# Substitutions in an antibody Fv directed at the POMGNT2 fibronectin type-III domain

The target is the fibronectin type-III domain of human protein O-linked-mannose beta-1,4-N-acetylglucosaminyltransferase 2 (POMGNT2).

Target sequence: ARCQASVHGASEARLTVSWQIPWNLKYLKVREVKYEVWLQEQGENTYVPYILALQNHTFTENIKPFTTYLVWVRCIFNKILLGPFADVLVCNT

Starting Fv, with heavy (H:) and light (L:) chains each numbered sequentially: VH: QITLKESGPTLVKPTQTLTLTCTVSGFSLIFYDIHWIRQPPGKALEWLGVIKSRGDKDYNAAFMSRLTITKDNSKNQVVLTMNNMDPVDTATYYCARSNIEYKELFYWGQGTLVTVSS VL: DIQMTQSPSSLSASVGDRVTITCKASQDIDRDLAWYQQKPGKAPKLLIYDADLRFTGVPDRFSGSGYGTDFTFTISSLQPEDIATYFCQQTDSNSLTFGQGTKLEIK

All structures and binding effects described here are computed predictions, not experimental measurements.

## 1. H:p.Phe106Gln

H:Phe106 in CDR-H3 rests against target Ile80. With glutamine here, predicted affinity is essentially unchanged, and the starting design remains the running best. Glutamine still packs against Ile80, suggesting that this contact needs no aromatic ring. Elsewhere, H:Glu101 gains a salt bridge to target Lys34 while H:Ile30 leaves target Tyr47.

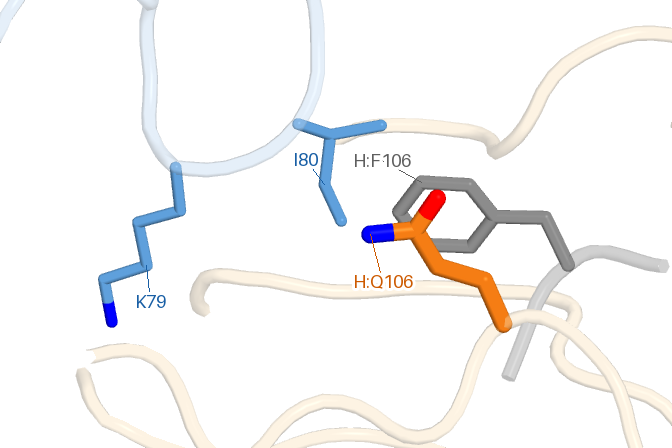
H:p.Phe106Gln beside target Lys79 and Ile80, with the old side chain gray, the new one orange and target residues blue. The close-ups each come from a single predicted structure, whose polar contacts are dashed; the discussion ignores those that don't recur across predictions.

## 2. H:p.Ser53Ala

H:Ser53 in CDR-H2 only grazes target Pro49. The alanine mutant is predicted to bind about as well as the running best and is not kept. Alanine makes no persistent contact, so the serine hydroxyl probably contributes little.

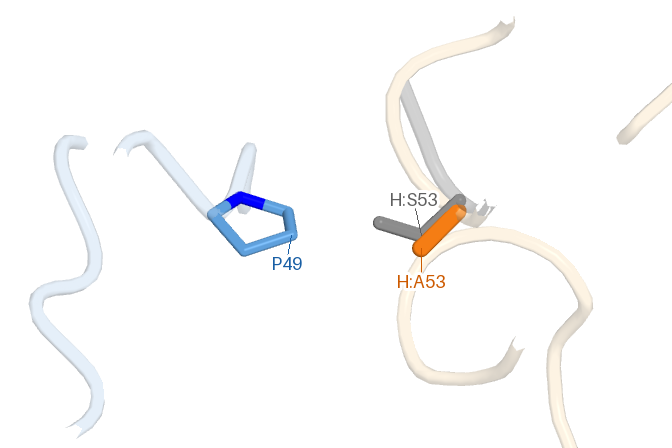
H:p.Ser53Ala near target Pro49, with the old binder superimposed on the new pose.

## 3. H:p.Ser53Ala + H:p.Lys103Arg + H:p.Phe106Gln

The preceding substitutions, at residues near target Pro49 and Ile80, are combined with one at H:Lys103, a CDR-H3 residue without stable target contact. Predicted affinity holds level, and the running best stands. H:Ala53 brushes target Trp38, H:Arg103 stays unengaged and H:Gln106 meets Ile80. H:Tyr102 switches its hydrogen bond from target Glu32 to Lys34, apparently without net benefit.

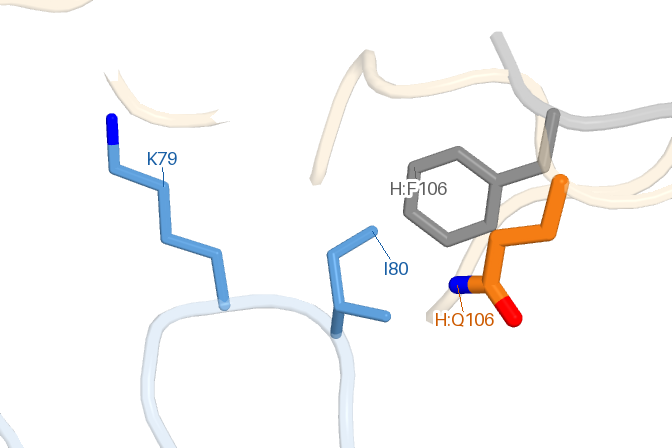
H:p.Phe106Gln in the combined mutant, with target Lys79 and Ile80.

## 4. H:p.Ile30Tyr + H:p.Phe31Glu + H:p.Glu101Tyr

In CDR-H1, H:Ile30 contacts target Tyr47 and H:Phe31 contacts target Trp38 and Phe85, while H:Glu101 in CDR-H3 lies against target Ile51. The combination leaves predicted binding similar and is set aside. H:Tyr30 disengages, and H:Glu31 only skims target Trp38 and Arg74. H:Tyr101, however, hydrogen-bonds to target Glu36 and packs against it and Ile76. Gains in one loop may offset losses in the other, but the effects cannot be separated.

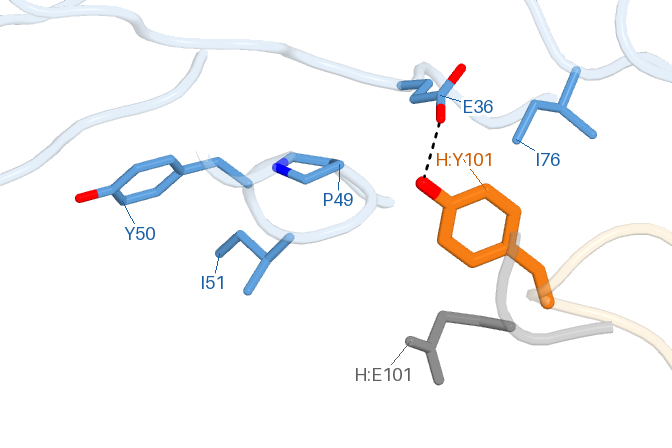
H:p.Glu101Tyr among target Glu36, Pro49, Tyr50, Ile51 and Ile76.

## 5. L:p.Asp30Lys + L:p.Asp32Asn + L:p.Phe55Tyr

In CDR-L1, L:Asp30 has no lasting contact and L:Asp32 forms a salt bridge with target Lys79. L:Phe55 in CDR-L2 sits against target Ile80. Predicted affinity scarcely moves, and none of the substitutions is retained. L:Asn32 hydrogen-bonds to Lys79 and L:Tyr55 preserves the Ile80 packing, so both plausibly stand in for the original residues.

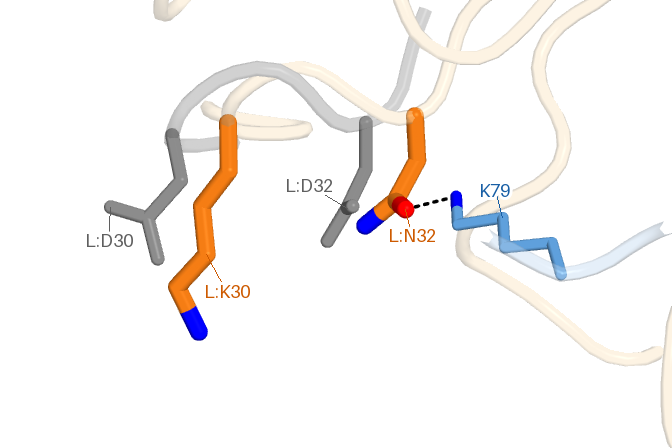
L:p.Asp32Asn and L:p.Asp30Lys with target Lys79.

## 6. H:p.Asn99Glu

H:Asn99 in CDR-H3 hydrogen-bonds to the backbone of target Lys79 and touches target Leu82. Glutamate is predicted neither to boost nor to diminish binding, and is not adopted. It keeps only a glancing contact with Lys79, and the pose shifts: H:Ile30 moves from target Tyr47 to Val48 and Pro49, and H:Phe31 reaches target Ile51. This repacking may compensate for the lost hydrogen bond.

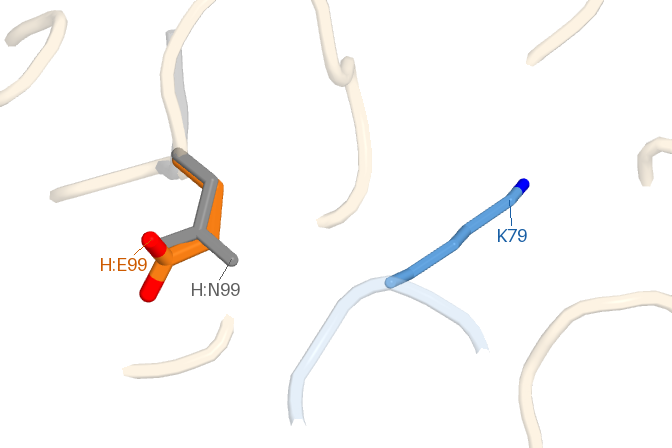
H:p.Asn99Glu near target Lys79, with the old binder overlaid on the new pose.

## 7. H:p.Ile30Leu

H:Ile30, the CDR-H1 partner of target Tyr47, becomes its isomer leucine. Predicted affinity decreases slightly, so isoleucine stays. The mutant cannot be placed reliably on the target, and contacts therefore do not explain the decline.

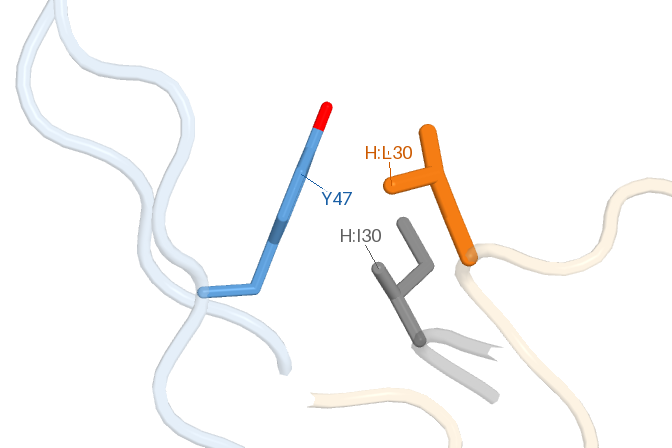
H:p.Ile30Leu with target Tyr47.

## 8. H:p.Phe31Leu

H:Phe31 lies against the aromatic target residues Trp38 and Phe85. The leucine mutant is predicted to bind comparably, leaving the running best in place. Leucine retains the Trp38 contact but not that with Phe85, which suggests that the ring is dispensable.

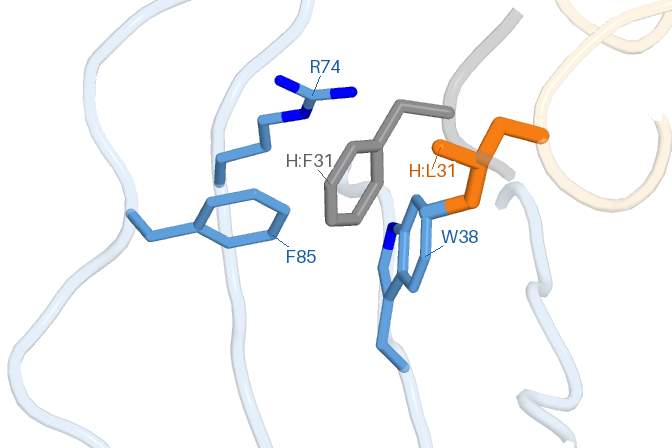
H:p.Phe31Leu beside target Trp38, Arg74 and Phe85.

## 9. H:p.Asn99Phe

Phenylalanine replaces H:Asn99, which contacts target Leu82 and the Lys79 backbone. This mutant is predicted to bind worse and is discarded. No dependable pose emerges to show its contacts. Because glutamate gives up the same hydrogen bond without penalty, the bulky nonpolar ring is a likelier cause than loss of that bond alone.

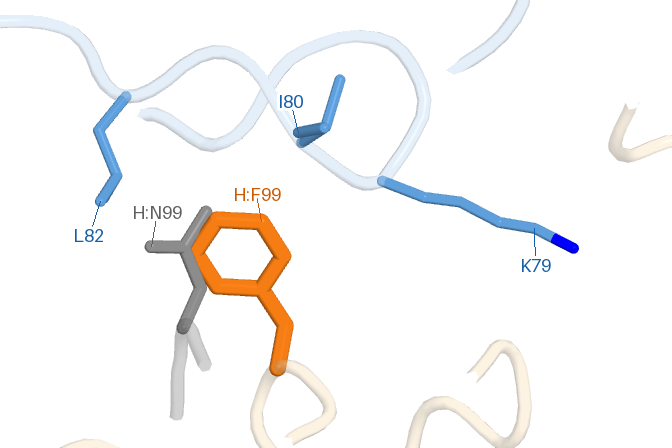
H:p.Asn99Phe with target Lys79, Ile80 and Leu82.

## 10. H:p.Tyr32Arg

H:Tyr32 in CDR-H1 packs against target Leu82. With arginine, predicted affinity increases, and this mutant becomes the running best. H:Arg32 exchanges the Leu82 contact for a salt bridge with target Glu36, while also approaching the positively charged target Arg74. The attraction presumably outweighs both that repulsion and the lost packing.

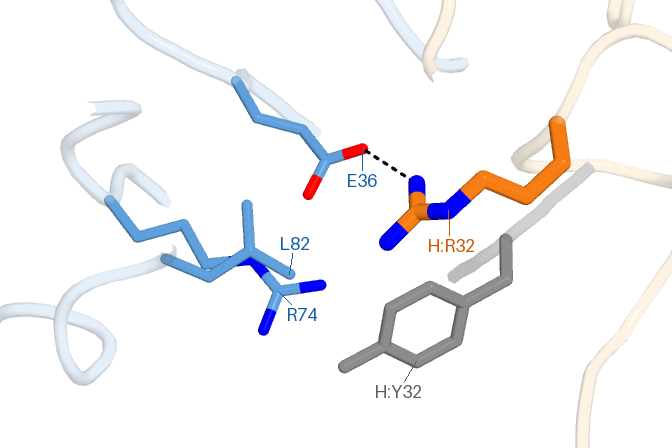
H:p.Tyr32Arg among target Glu36, Arg74 and Leu82.

## 11. L:p.Arg31Gln

L:Arg31 in CDR-L1 lies against target Arg31, bringing like charges together. Glutamine has no appreciable effect on predicted affinity and is not carried forward. It makes only marginal contact with the target arginine. Salt bridges from L:Asp32 to target Lys79 and from L:Asp50 to target Arg31 also disappear, perhaps cancelling any relief from repulsion.

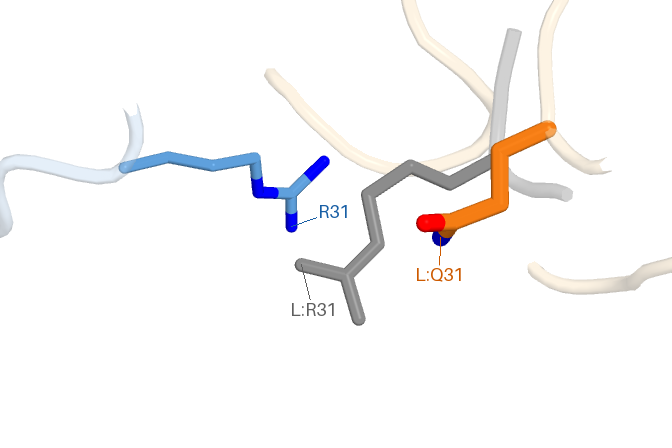
L:p.Arg31Gln beside target Arg31.

## 12. L:p.Arg31Tyr

The same L:Arg31, facing target Arg31, now becomes tyrosine. Predicted binding is again similar, and the running best is unchanged. Tyrosine packs against the target arginine without repelling it, and L:Leu53 gains contact with target Lys29. As neither neutral replacement helps, the like-charge pairing probably costs little.

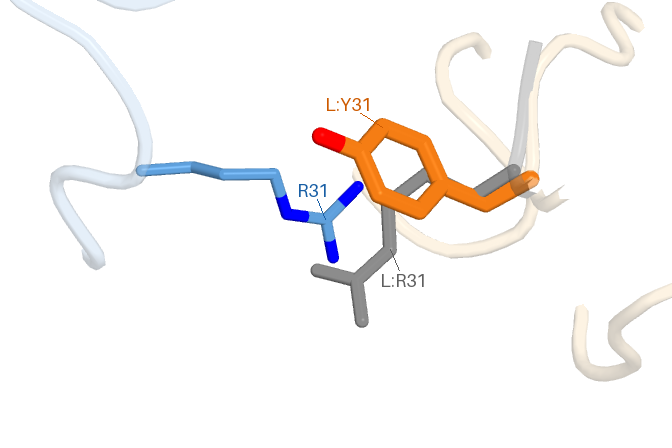
L:p.Arg31Tyr beside target Arg31.

## 13. H:p.Arg32Phe + H:p.Asp58Tyr + H:p.Phe106Gln

H:Arg32 pairs with target Glu36 close to Arg74, H:Asp58 in CDR-H2 has no consistent contact, and H:Phe106 touches target Ile80. The mutant is predicted to bind far better, and all three substitutions enter the running best.

H:Phe32 restores packing against target Leu82, H:Tyr58 remains unengaged and H:Gln106 keeps the Ile80 contact. Packing is also gained between H:Phe31 and target Phe85, H:Asn99 and Leu82, and H:Ile100 and Glu36. Hydrogen bonds from H:Asn99 to the target Lys79 backbone and from H:Tyr102 to target Glu32 are lost. Broader packing, free of repulsion from Arg74, may be worth more than the surrendered polar contacts. No single substitution can take the credit, although H:p.Phe106Gln alone is neutral in the starting design.

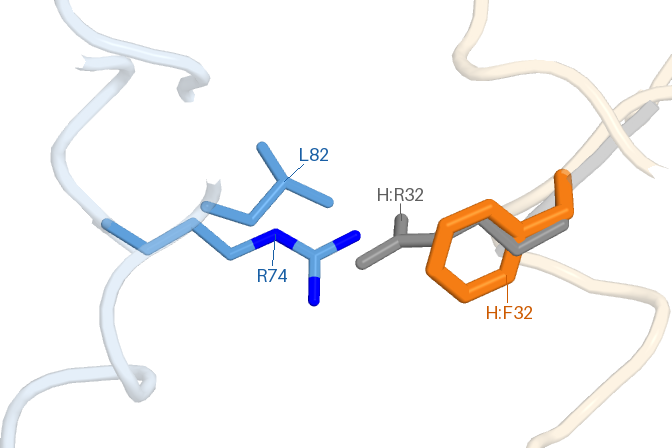
H:p.Arg32Phe near target Arg74 and Leu82, with the old binder superimposed on the new pose.

## 14. H:p.Tyr102Asp

In the running best, H:Tyr102 in CDR-H3 rests on target Lys79 and Ile80. Aspartate is predicted to diminish binding and is rejected. It hardly reaches either residue, and packing against target Tyr47, Ile51 and Asn78 thins elsewhere, despite a new hydrogen bond from L:Thr91 to Lys79. Aspartate may be too short, and its charge may be unwelcome where acidic binder residues already surround the lysine.

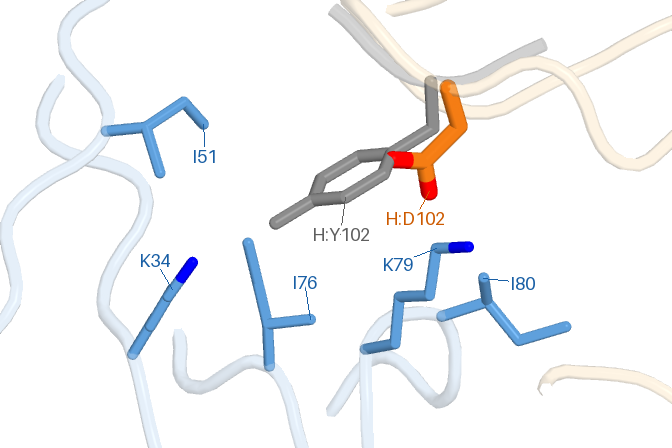
H:p.Tyr102Asp among target Lys34, Ile51, Ile76, Lys79 and Ile80.

## 15. H:p.Arg54Val

H:Arg54 in CDR-H2 contacts target Pro49. Predicted affinity stays about the same with valine, so arginine is retained. Valine also packs against the proline, implying that this contact relies on nonpolar surface more than on charge or length.

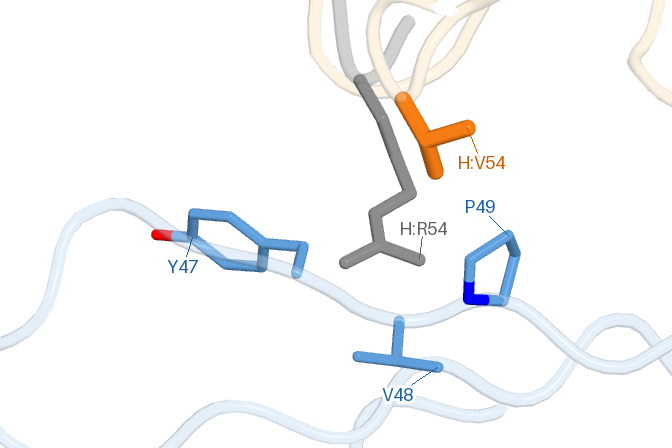
H:p.Arg54Val with target Tyr47, Val48 and Pro49.

## 16. H:p.Tyr102Gln

Glutamine replaces H:Tyr102, which lies against target Lys79 and Ile80. The substitution is predicted to boost binding and joins the running best. H:Gln102 keeps the Lys79 packing but not that with Ile80, and L:Asp50 stops packing against Lys79 while remaining salt-bridged to it. These contacts do not account for the gain. Glutamine may suit this polar setting by being slimmer than tyrosine, yet longer than aspartate and uncharged.

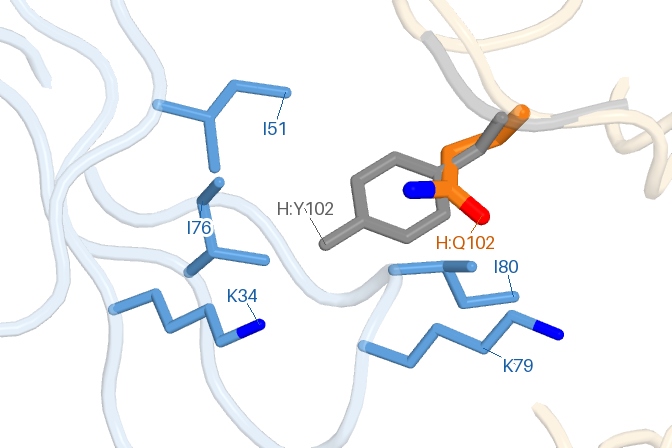
H:p.Tyr102Gln among target Lys34, Ile51, Ile76, Lys79 and Ile80.

## Final design and target preferences

The overall best is mutant 16, which differs from the start by H:p.Tyr32Phe + H:p.Asp58Tyr + H:p.Tyr102Gln + H:p.Phe106Gln. It is predicted to bind far better than the starting design, and its interface is modelled with moderate confidence.

Final sequence: VH: QITLKESGPTLVKPTQTLTLTCTVSGFSLIFFDIHWIRQPPGKALEWLGVIKSRGDKYYNAAFMSRLTITKDNSKNQVVLTMNNMDPVDTATYYCARSNIEQKELQYWGQGTLVTVSS VL: DIQMTQSPSSLSASVGDRVTITCKASQDIDRDLAWYQQKPGKAPKLLIYDADLRFTGVPDRFSGSGYGTDFTFTISSLQPEDIATYFCQQTDSNSLTFGQGTKLEIK

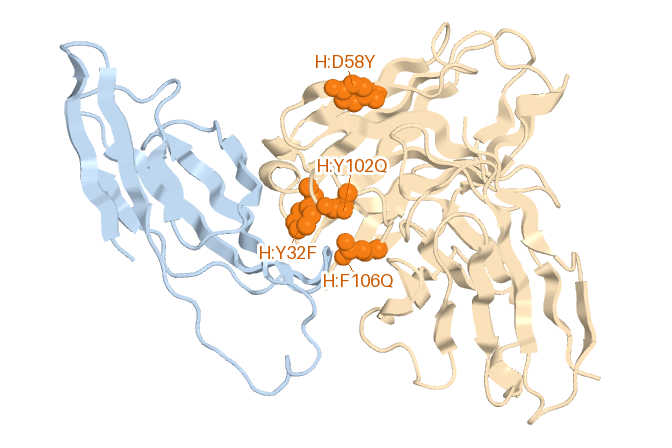
The final complex, with the target pale blue, the binder pale orange and side chains that differ from the start as orange spheres.

The predictions favor nonpolar packing across the target's exposed strands. H:Phe31 and H:Ile100 cover target Trp38, H:Ile100 also meets Pro49 and Ile51, H:Ile30 touches Tyr47 in an adjoining loop, and L:Tyr49 and L:Phe55 lie against Ile80. Acidic side chains complement the basic loops, with H:Glu104, L:Asp32 and L:Asp50 around target Lys79 and L:Asp52 at target Arg31. Most of these residues are not tested individually.

At H:32, the predictions prefer arginine to tyrosine, but the best design uses phenylalanine against target Leu82, accompanied by H:Tyr58 and H:Gln106. At H:102 they favor glutamine, a neutral side chain long enough to pack against Lys79. They tolerate leucine at H:31, valine at H:54 and neutral replacements at L:31. They disfavor phenylalanine at H:99, where asparagine hydrogen-bonds to the target Ile80 backbone in the final model, as well as aspartate at H:102 and, slightly, leucine at H:30.